The target is a Toll/interleukin-1 receptor domain-containing protein from a Verrucomicrobiota bacterium, and the sequence here may be just one domain of it. The site is formed mostly by helices and neighbouring loops, and the binder is an 84-residue minibinder that faces it with two helices.

Target sequence: MKVYISHAWQDAALCSVLAKGLQGEGLQVWLPQYEIYPGDNWAEKVAQALNESAAMVLLLTPAALNSPNVQWELGFALGNIAYEHRVISVLVGSEEKVPLAGLPGVLRRLPFIRIAGAAEIEQAVQHICHSLAAAA

Starting binder: RRRRRRRSEEDEEERREFKRDFIDFMRRLIKQPEEAKNRPYHPDDDDDGGEAYLAALLLPDFKKNEDRMERQADYWWDWIDENQ

This is the structural model for those sequences.
């Protein structure tokens, strides 16, 4: 199964840690920093990745909450039945910094996990894998 | 946590609220790319090329199809209701 991790550009390092954990569980993960090179058409590469993926993980940091790209990528996944409801949120930080009430209503009703940071990434990996198995 | 229950007035109100919030969220996304597409470039904006590519590539199918947004809201509500 191919998974797209929607994340803010500021969180690329955390995204890479999560992606490696998911890859260790046998998931395919597309990462822009490894797939897009200077001179590439960025928009086409991201659109292709989104169309080829069957699940989305939202890496929700304070930066991601203010990222228009994360919002639009979420909108794509919510509107794409090929994802089969496989939209999972990883909230990174305290309730004060990443409030559940600040999320779109649909995300509050979908699987999510809150972690403090990279030290708890394996908990996020296990939650994601469990949520994907339940949705299948 | 997977259960089915009878529909009640409170369940129907919850469904309507969910669908309204879902559709409002999707409408804001569609409107945003369209507005960015029609604006001249402005270096002081927090905007980057990302908004433009999403507008061009990802959301045009919902722009002209309000009935599709309603059906998509139902699609999500049905799954959430069954899996709560």
């Amino acid at each position: 199964m191919k998974v797209y991790i929607s994340h803010a550009w500021q969180d690329a390092a955390l995204c890479s840690v999560l992606a490696k954990g998911l890859q260790g569980e046998g998931l395919q993960v597309w990462l822009p920093q490894y797939e897009i090179y200077p001179g590439d058409n960025w928009a086409e590469k991201v659109a292709q990745a989104l169309n080829e993926s069957a699940a989305m993980v939202l890496l929700l940091t304070p930066a991601a909450l203010n990222s228009p790209n994360v919002q639009w990528e979420l909108g794509f996944a919510l509107g794409n039945i090929a994802y089969e409801h496989r939209v999972i949120s990883v909230l990174v930080g305290s309730e004060e910094k990443v409030p559940l009430a600040g999320l779109p209503g649909v995300l509050r009703r979908l699987p999510f996990i809150r972690i403090a940071g990279a030290a708890e990434i394996e908990q996020a990996v296990q939650h994601i894998c469990h949520s994907l198995a339940a949705a299948a | 946590r997977r259960r089915r229950r009878r529909r009640s007035e409170e369940d129907e109100e919850e469904r309507r609220e969910f669908k309204r919030d879902f559709i409002d969220f999707m409408r804001r996304l569609i409107k945003q790319p369209e507005e960015a597409k029609n604006r001249p470039y402005h270096p002081d904006d927090d905007d980057d090329g990302g908004e433009a590519y999403l507008a061009a590539l990802l959301l045009p199918d919902f722009k002209k199809n309000e009935d599709r947004m309603e059906r998509q809201a139902d699609y999500w509500w049905d799954w959430i209701d069954e899996n709560q």

All structures and binding effects here are computed predictions, not laboratory measurements. Each round makes two substitutions in the binder and compares the result with the reference, the best design so far, which is initially the starting binder.

Round 1 tries Phe25→Leu and Gln32→Asp, and the variant is inferior by the score. In the first helix, Phe25 rests against the target's Leu74, Leu78 and Pro104, whereas leucine reaches only Leu74. Asp32 also gives up glutamine's contact with the target's Trp72. Both side chains may be too short.

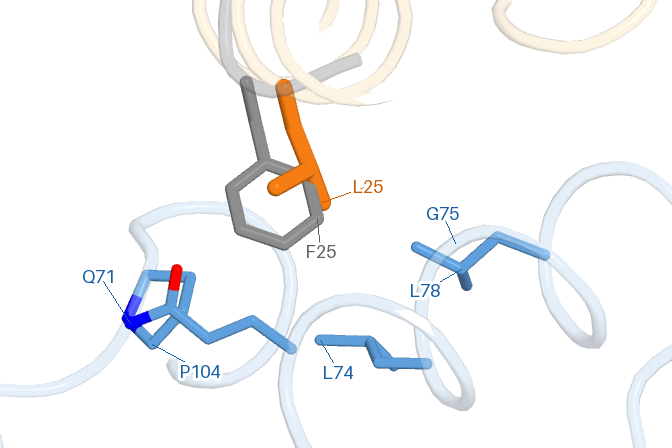
Phe25→Leu near the target's Leu74, Leu78 and Pro104, with the old side chain gray, the new one orange and target residues blue. Dashes in these pictures mark polar contacts in a single prediction; some don't hold up in repeat predictions, and the text doesn't count them.

Round 2 pairs Phe22→Gln with Phe25→Leu and is predicted to destabilize the complex greatly. Both original rings lie on the target's Leu78, and Phe22 also covers Val106. The variant has no reliable pose, so one can only infer that this hydrophobic patch needs the lost rings.

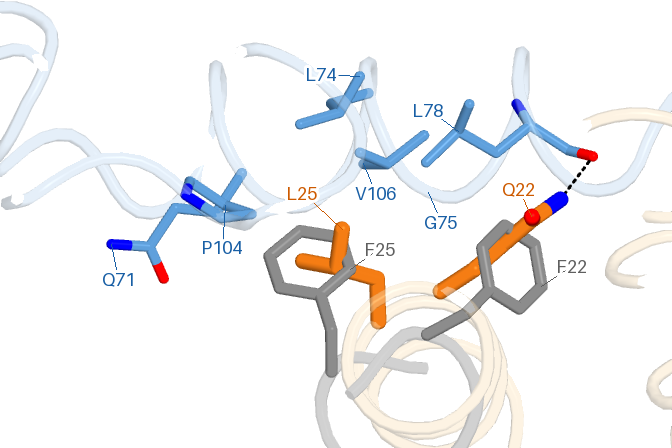
Phe25→Leu and Phe22→Gln with the target's Leu74, Leu78, Pro104 and Val106.

Round 3, Phe22→Arg with Leu29→Phe, is far inferior by the score. Again the binder cannot be placed with confidence. Arginine would bring a charge to the target's Leu78 and Val106, and phenylalanine might crowd Gln71 and Trp72, where Leu29 sits.

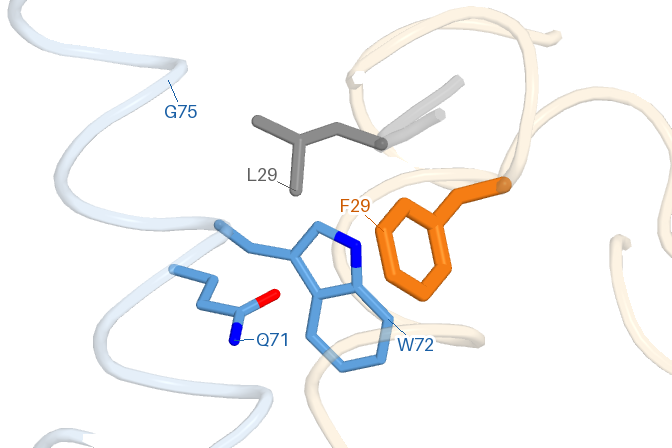
Leu29→Phe, overlaid on the earlier pose, beside the target's Gln71, Trp72 and Gly75.

In round 4, Phe22→Tyr and Tyr53→Gln are predicted to stabilize the complex. Tyr22 keeps a ring on the target's Leu78 and Val106 and adds a hydrogen bond to the Leu78 backbone. In the second helix, Gln53 retains the contact with the target's Ala43 and hydrogen-bonds to Asn41. The binder's Glu17 also gains a salt bridge to the target's Arg109. Adding polar bonds while preserving packing at these positions probably helps, and this variant becomes the reference.

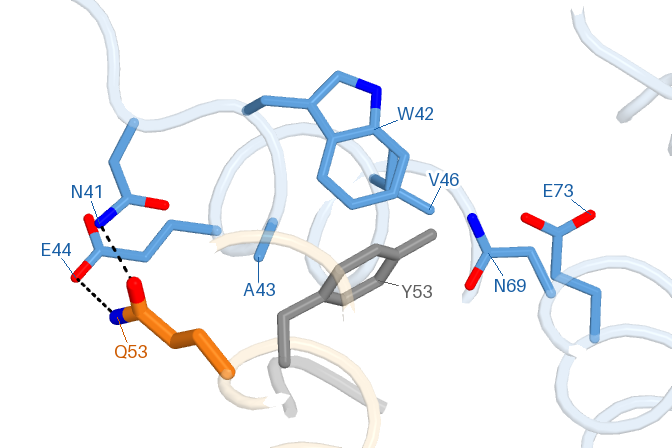
Tyr53→Gln among the target's Asn41, Trp42, Ala43 and Glu44.

Glu17→Lys and Trp79→Leu, in round 5, leave the design far inferior by the score. The charge reversal removes the salt bridge to the target's Arg109. Leu79 touches the target's Glu84 and His85, where the broader tryptophan spans His85 and Pro111. Either loss could matter.

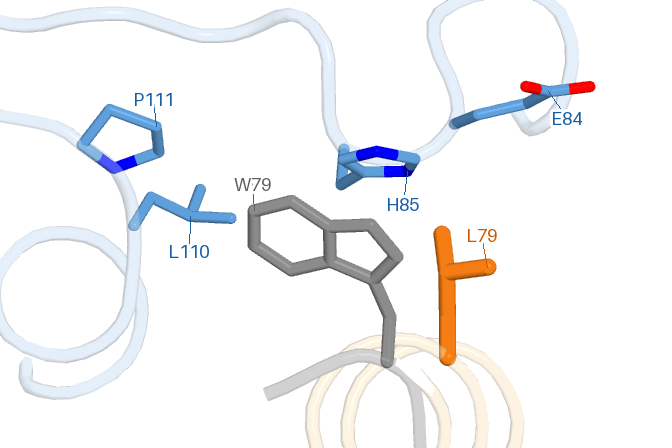
Trp79→Leu near the target's Glu84, His85 and Pro111.

Round 6 brings Leu54→His and Ile80→Val, with a large predicted destabilization. Leu54 nestles among the target's Trp42, Val46, Ala47 and Asn69. Histidine hydrogen-bonds to Asn69 and Glu73 but leaves Trp42 and Ala47. Val80 keeps the target's Arg109 and loses Leu110. The new bonds apparently cannot repay the lost packing.

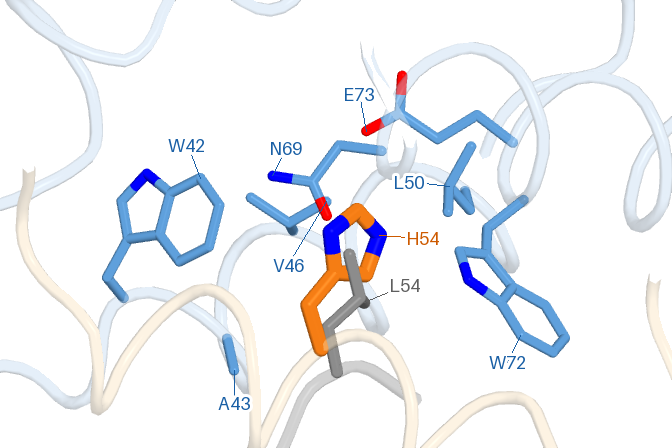
Leu54→His among the target's Trp42, Val46, Asn69 and Glu73.

Round 7 tests Leu54→Tyr with Leu57→Val, and the score rates it far inferior. Tyr54 finds new neighbours and hydrogen-bonds to the target's Glu73, but like histidine it abandons Trp42 and Ala47. Leu57 covers the target's Ala43, Glu44 and Ala47, while the shorter valine only grazes Ala47.

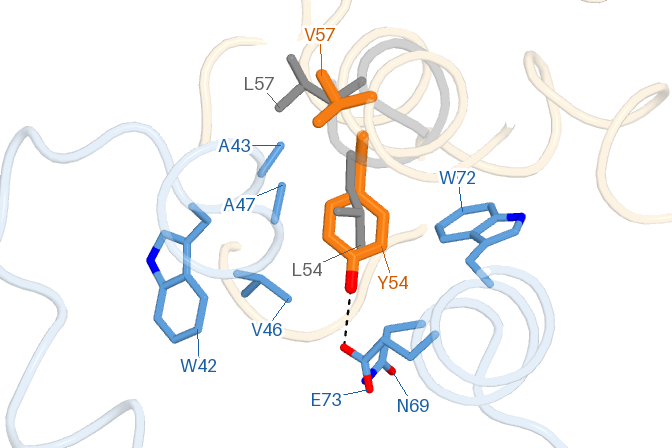
Leu54→Tyr and Leu57→Val with the target's Trp42, Ala43, Ala47 and Glu73.

With Met26→Tyr and Tyr75→Arg, round 8 is predicted to destabilize the complex. Tyr26 keeps methionine's contacts with the target's Gly75 and Leu78 and adds hydrogen bonds to the Gly75 and Gly79 backbones. Arg75 still touches the target's Ile81 but loses both packing and a backbone hydrogen bond with His85, a plausible cost.

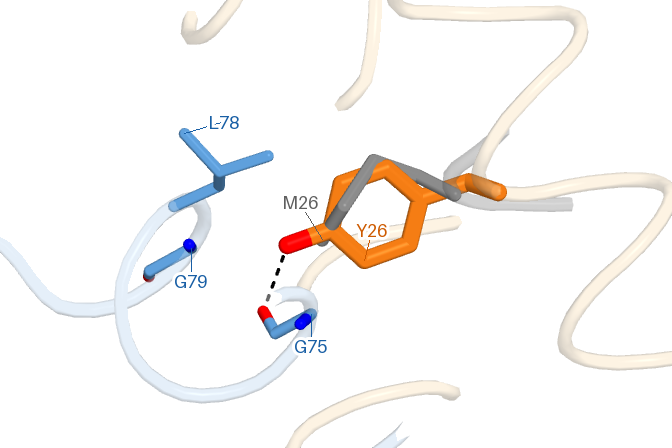
Met26→Tyr beside the target's Gly75, Leu78 and Gly79.

Round 9 combines Asp21→Ile and Tyr22→Trp, which prove inferior by the score. Ile21 extends aspartate's contact from the target's Gly105 to Val106. Trp22 stays on the target's Leu78 but loses Val106 and the backbone hydrogen bond. The binder's Glu17 and Phe18 also let go of the target's Arg109, suggesting that the bulkier pair disturbs its neighbours.

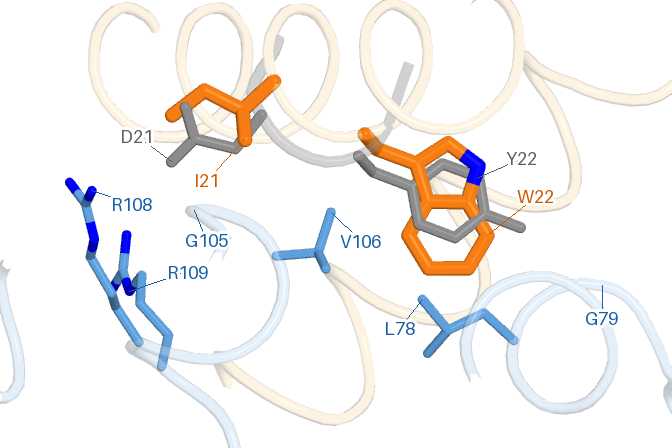
Tyr22→Trp and Asp21→Ile near the target's Leu78, Gly105, Val106 and Arg109.

Leu29→Ala and Leu58→Pro follow in round 10 and are predicted to destabilize the complex severely. Leu29 lies on the target's Trp72 and Gly75, and Leu58 on Leu50, Trp72 and Phe76. Their replacements hardly reach the target. Proline also lacks a backbone NH and may distort the second helix.

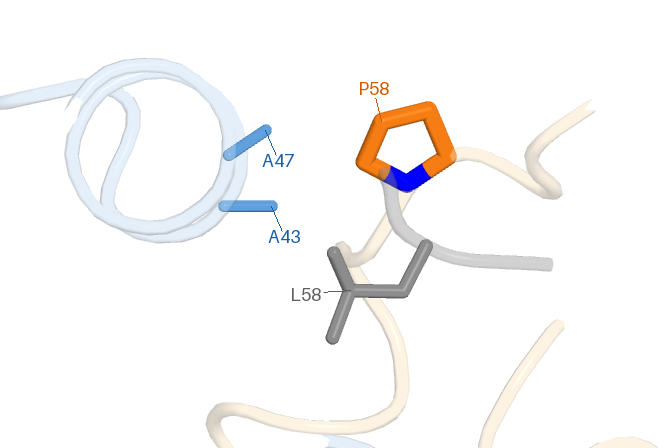
Leu58→Pro, with the old binder overlaid on the new pose, near the target's Ala43 and Ala47.

Round 11 introduces Ala55→Leu and Gln72→Arg, and the result is superior by the score. Leu55 offers the target's Trp72 a larger hydrophobic side chain than alanine does. The binder's Gln72 hydrogen-bonds to the target's Gly79 backbone, whereas arginine bonds to the Leu78 backbone and also lies against Ile81. Longer reach may help at either position. Both substitutions join those of round 4 in the new reference.

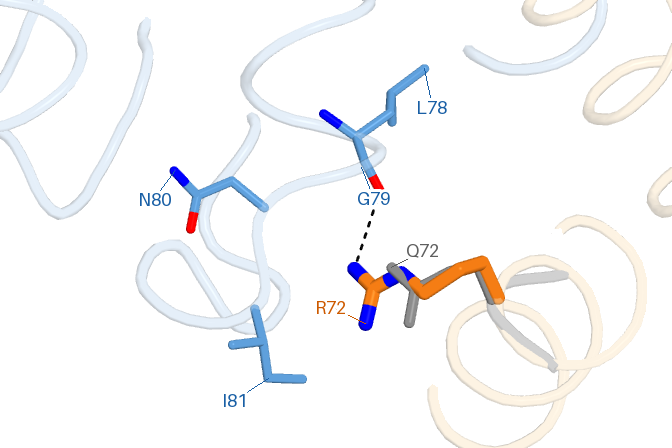
Gln72→Arg beside the target's Leu78, Gly79 and Ile81.

In round 12, Met26→Tyr returns with Trp79→Phe, and the pair is inferior by the score. Tyr26 makes the same two backbone hydrogen bonds as before, and Phe79 keeps tryptophan's contacts with the target's His85 and Pro111. However, the binder's Tyr22 slips off the target's Leu78. Tyr22 also lost a contact in round 8, so a ring at position 26 may crowd it.

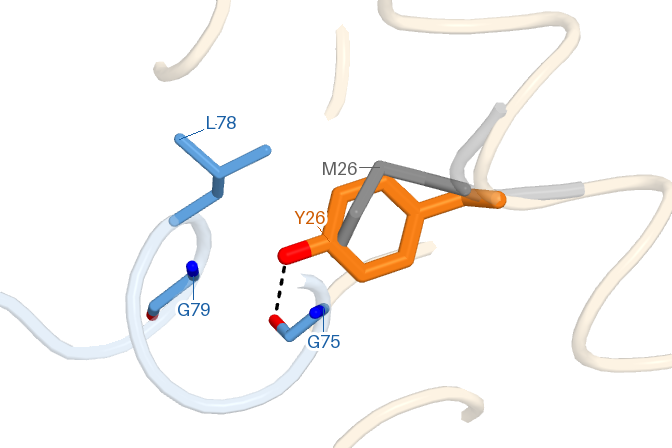
Met26→Tyr with the target's Gly75, Leu78 and Gly79.

Round 13, Glu14→Lys with Asp21→Leu, leaves the score essentially unchanged. Glu14 only brushes the target's Arg109, and lysine lies against it despite their like charges. Leu21 touches the target's Gly105 just as aspartate does. Both positions seem tolerant, and the reference stays.

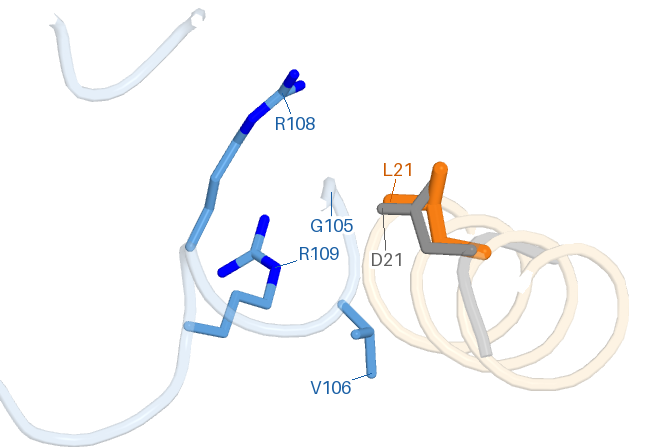
Asp21→Leu near the target's Gly105, Val106 and Arg109.

For Glu51→Phe and Tyr75→Val in round 14, the prediction is strong destabilization. Phe51 keeps the target's Trp72 but trades Trp42 for Pro68. Val75 retains only the target's Glu84, losing tyrosine's packing on Ile81 and His85 and the backbone hydrogen bond. As in round 8, replacing this tyrosine coincides with losing its hold on His85.

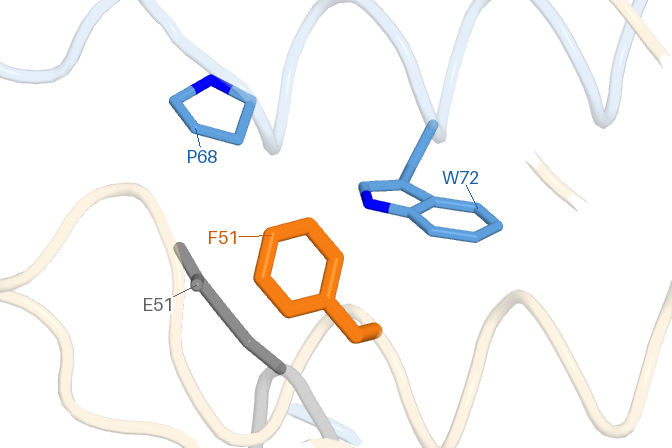
Glu51→Phe, with the old binder overlaid on the new pose, beside the target's Pro68 and Trp72.

Round 15 makes Asp21→Asn and Ile80→Thr, and comes out far inferior by the score. Asn21 preserves the contact with the target's Gly105. Thr80 hydrogen-bonds to the target's Arg109 but, like valine, misses Leu110, and the salt bridge to Arg109 passes from the binder's Glu17 to Glu14. Since position 21 accepts leucine in round 13, losing isoleucine is the likelier cause.

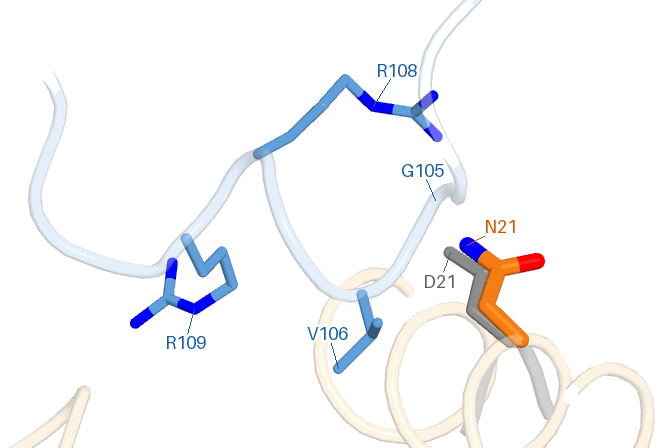
Asp21→Asn near the target's Gly105, Val106 and Arg109.

Round 16 tries Leu54→Ile and Leu57→Asp, which are predicted to destabilize the complex sharply. The binder shifts, and Ile54 moves from the target's Trp42, Val46 and Trp72 toward Ala43 and Glu44, keeping Ala47. Asp57 makes no lasting contact, perhaps because it is short and shares the charge of the target's Glu44.

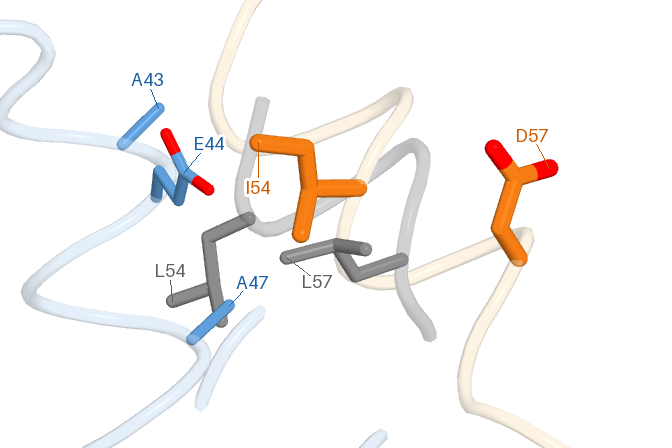
Leu54→Ile and Leu57→Asp, with the old binder overlaid on the new pose, near the target's Ala43, Glu44 and Ala47.

In round 17, Phe25→Tyr and Trp76→Val give a far inferior design by the score. Tyr25 keeps all of phenylalanine's contacts and adds a hydrogen bond to the target's Gln71 backbone. The binder's Trp76 packs against the target's Leu78, His85, Val87 and Leu110 and bonds to the Leu78 backbone, while valine scarcely touches Leu78 and Glu84. The binder's Arg72 and Tyr75 lose their hydrogen bonds too, so the missing tryptophan is the probable cause.

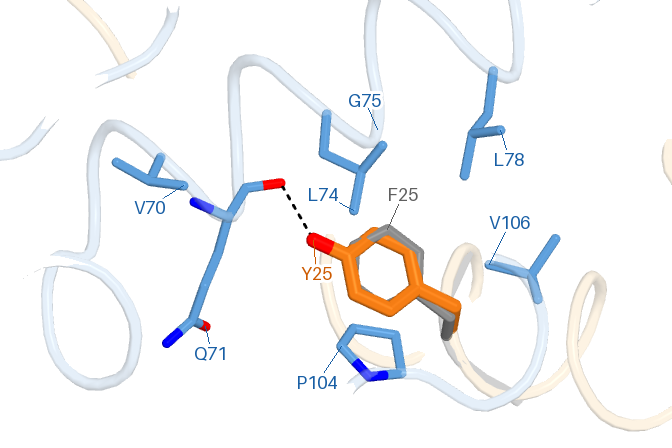
Phe25→Tyr among the target's Gln71, Leu74, Leu78 and Pro104.

The best design overall is that of round 11, carrying Phe22→Tyr, Tyr53→Gln, Ala55→Leu and Gln72→Arg. It is far superior to the start by the score, and its predicted interface is confident.

Final binder: RRRRRRRSEEDEEERREFKRDYIDFMRRLIKQPEEAKNRPYHPDDDDDGGEAQLLALLLPDFKKNEDRMERRADYWWDWIDENQ

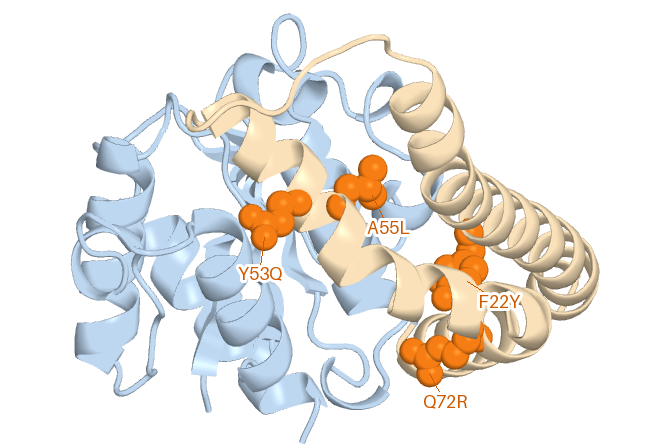
The whole final complex, with the target pale blue, the binder pale orange and side chains that differ from the start as orange spheres.

The predictions favor a binder that surrounds the target's Leu78 with Tyr22, Phe25, Met26 and Trp76, and hydrogen-bonds to its backbone through Tyr22, Arg72 and Trp76. They favor leucines at binder positions 29, 54, 55, 57 and 58, covering the target's surface from Trp42 to Leu50 and around Trp72 and Phe76. Toward the target's His85 and Leu110, the preferred binder residues are the large aromatics Tyr75 and Trp79, along with Ile80. At the edges, the binder's Gln53 suits the target's Asn41, and an acid at position 17 suits Arg109.

Because substitutions come in pairs, individual roles remain inferences. Still, the predictions argue against shrinking the main hydrophobic side chains, replacing the ring at position 22 with glutamine or arginine, putting tyrosine at position 26, or placing proline in the second helix. Above all, they disfavor gaining a hydrogen bond at the expense of hydrophobic packing.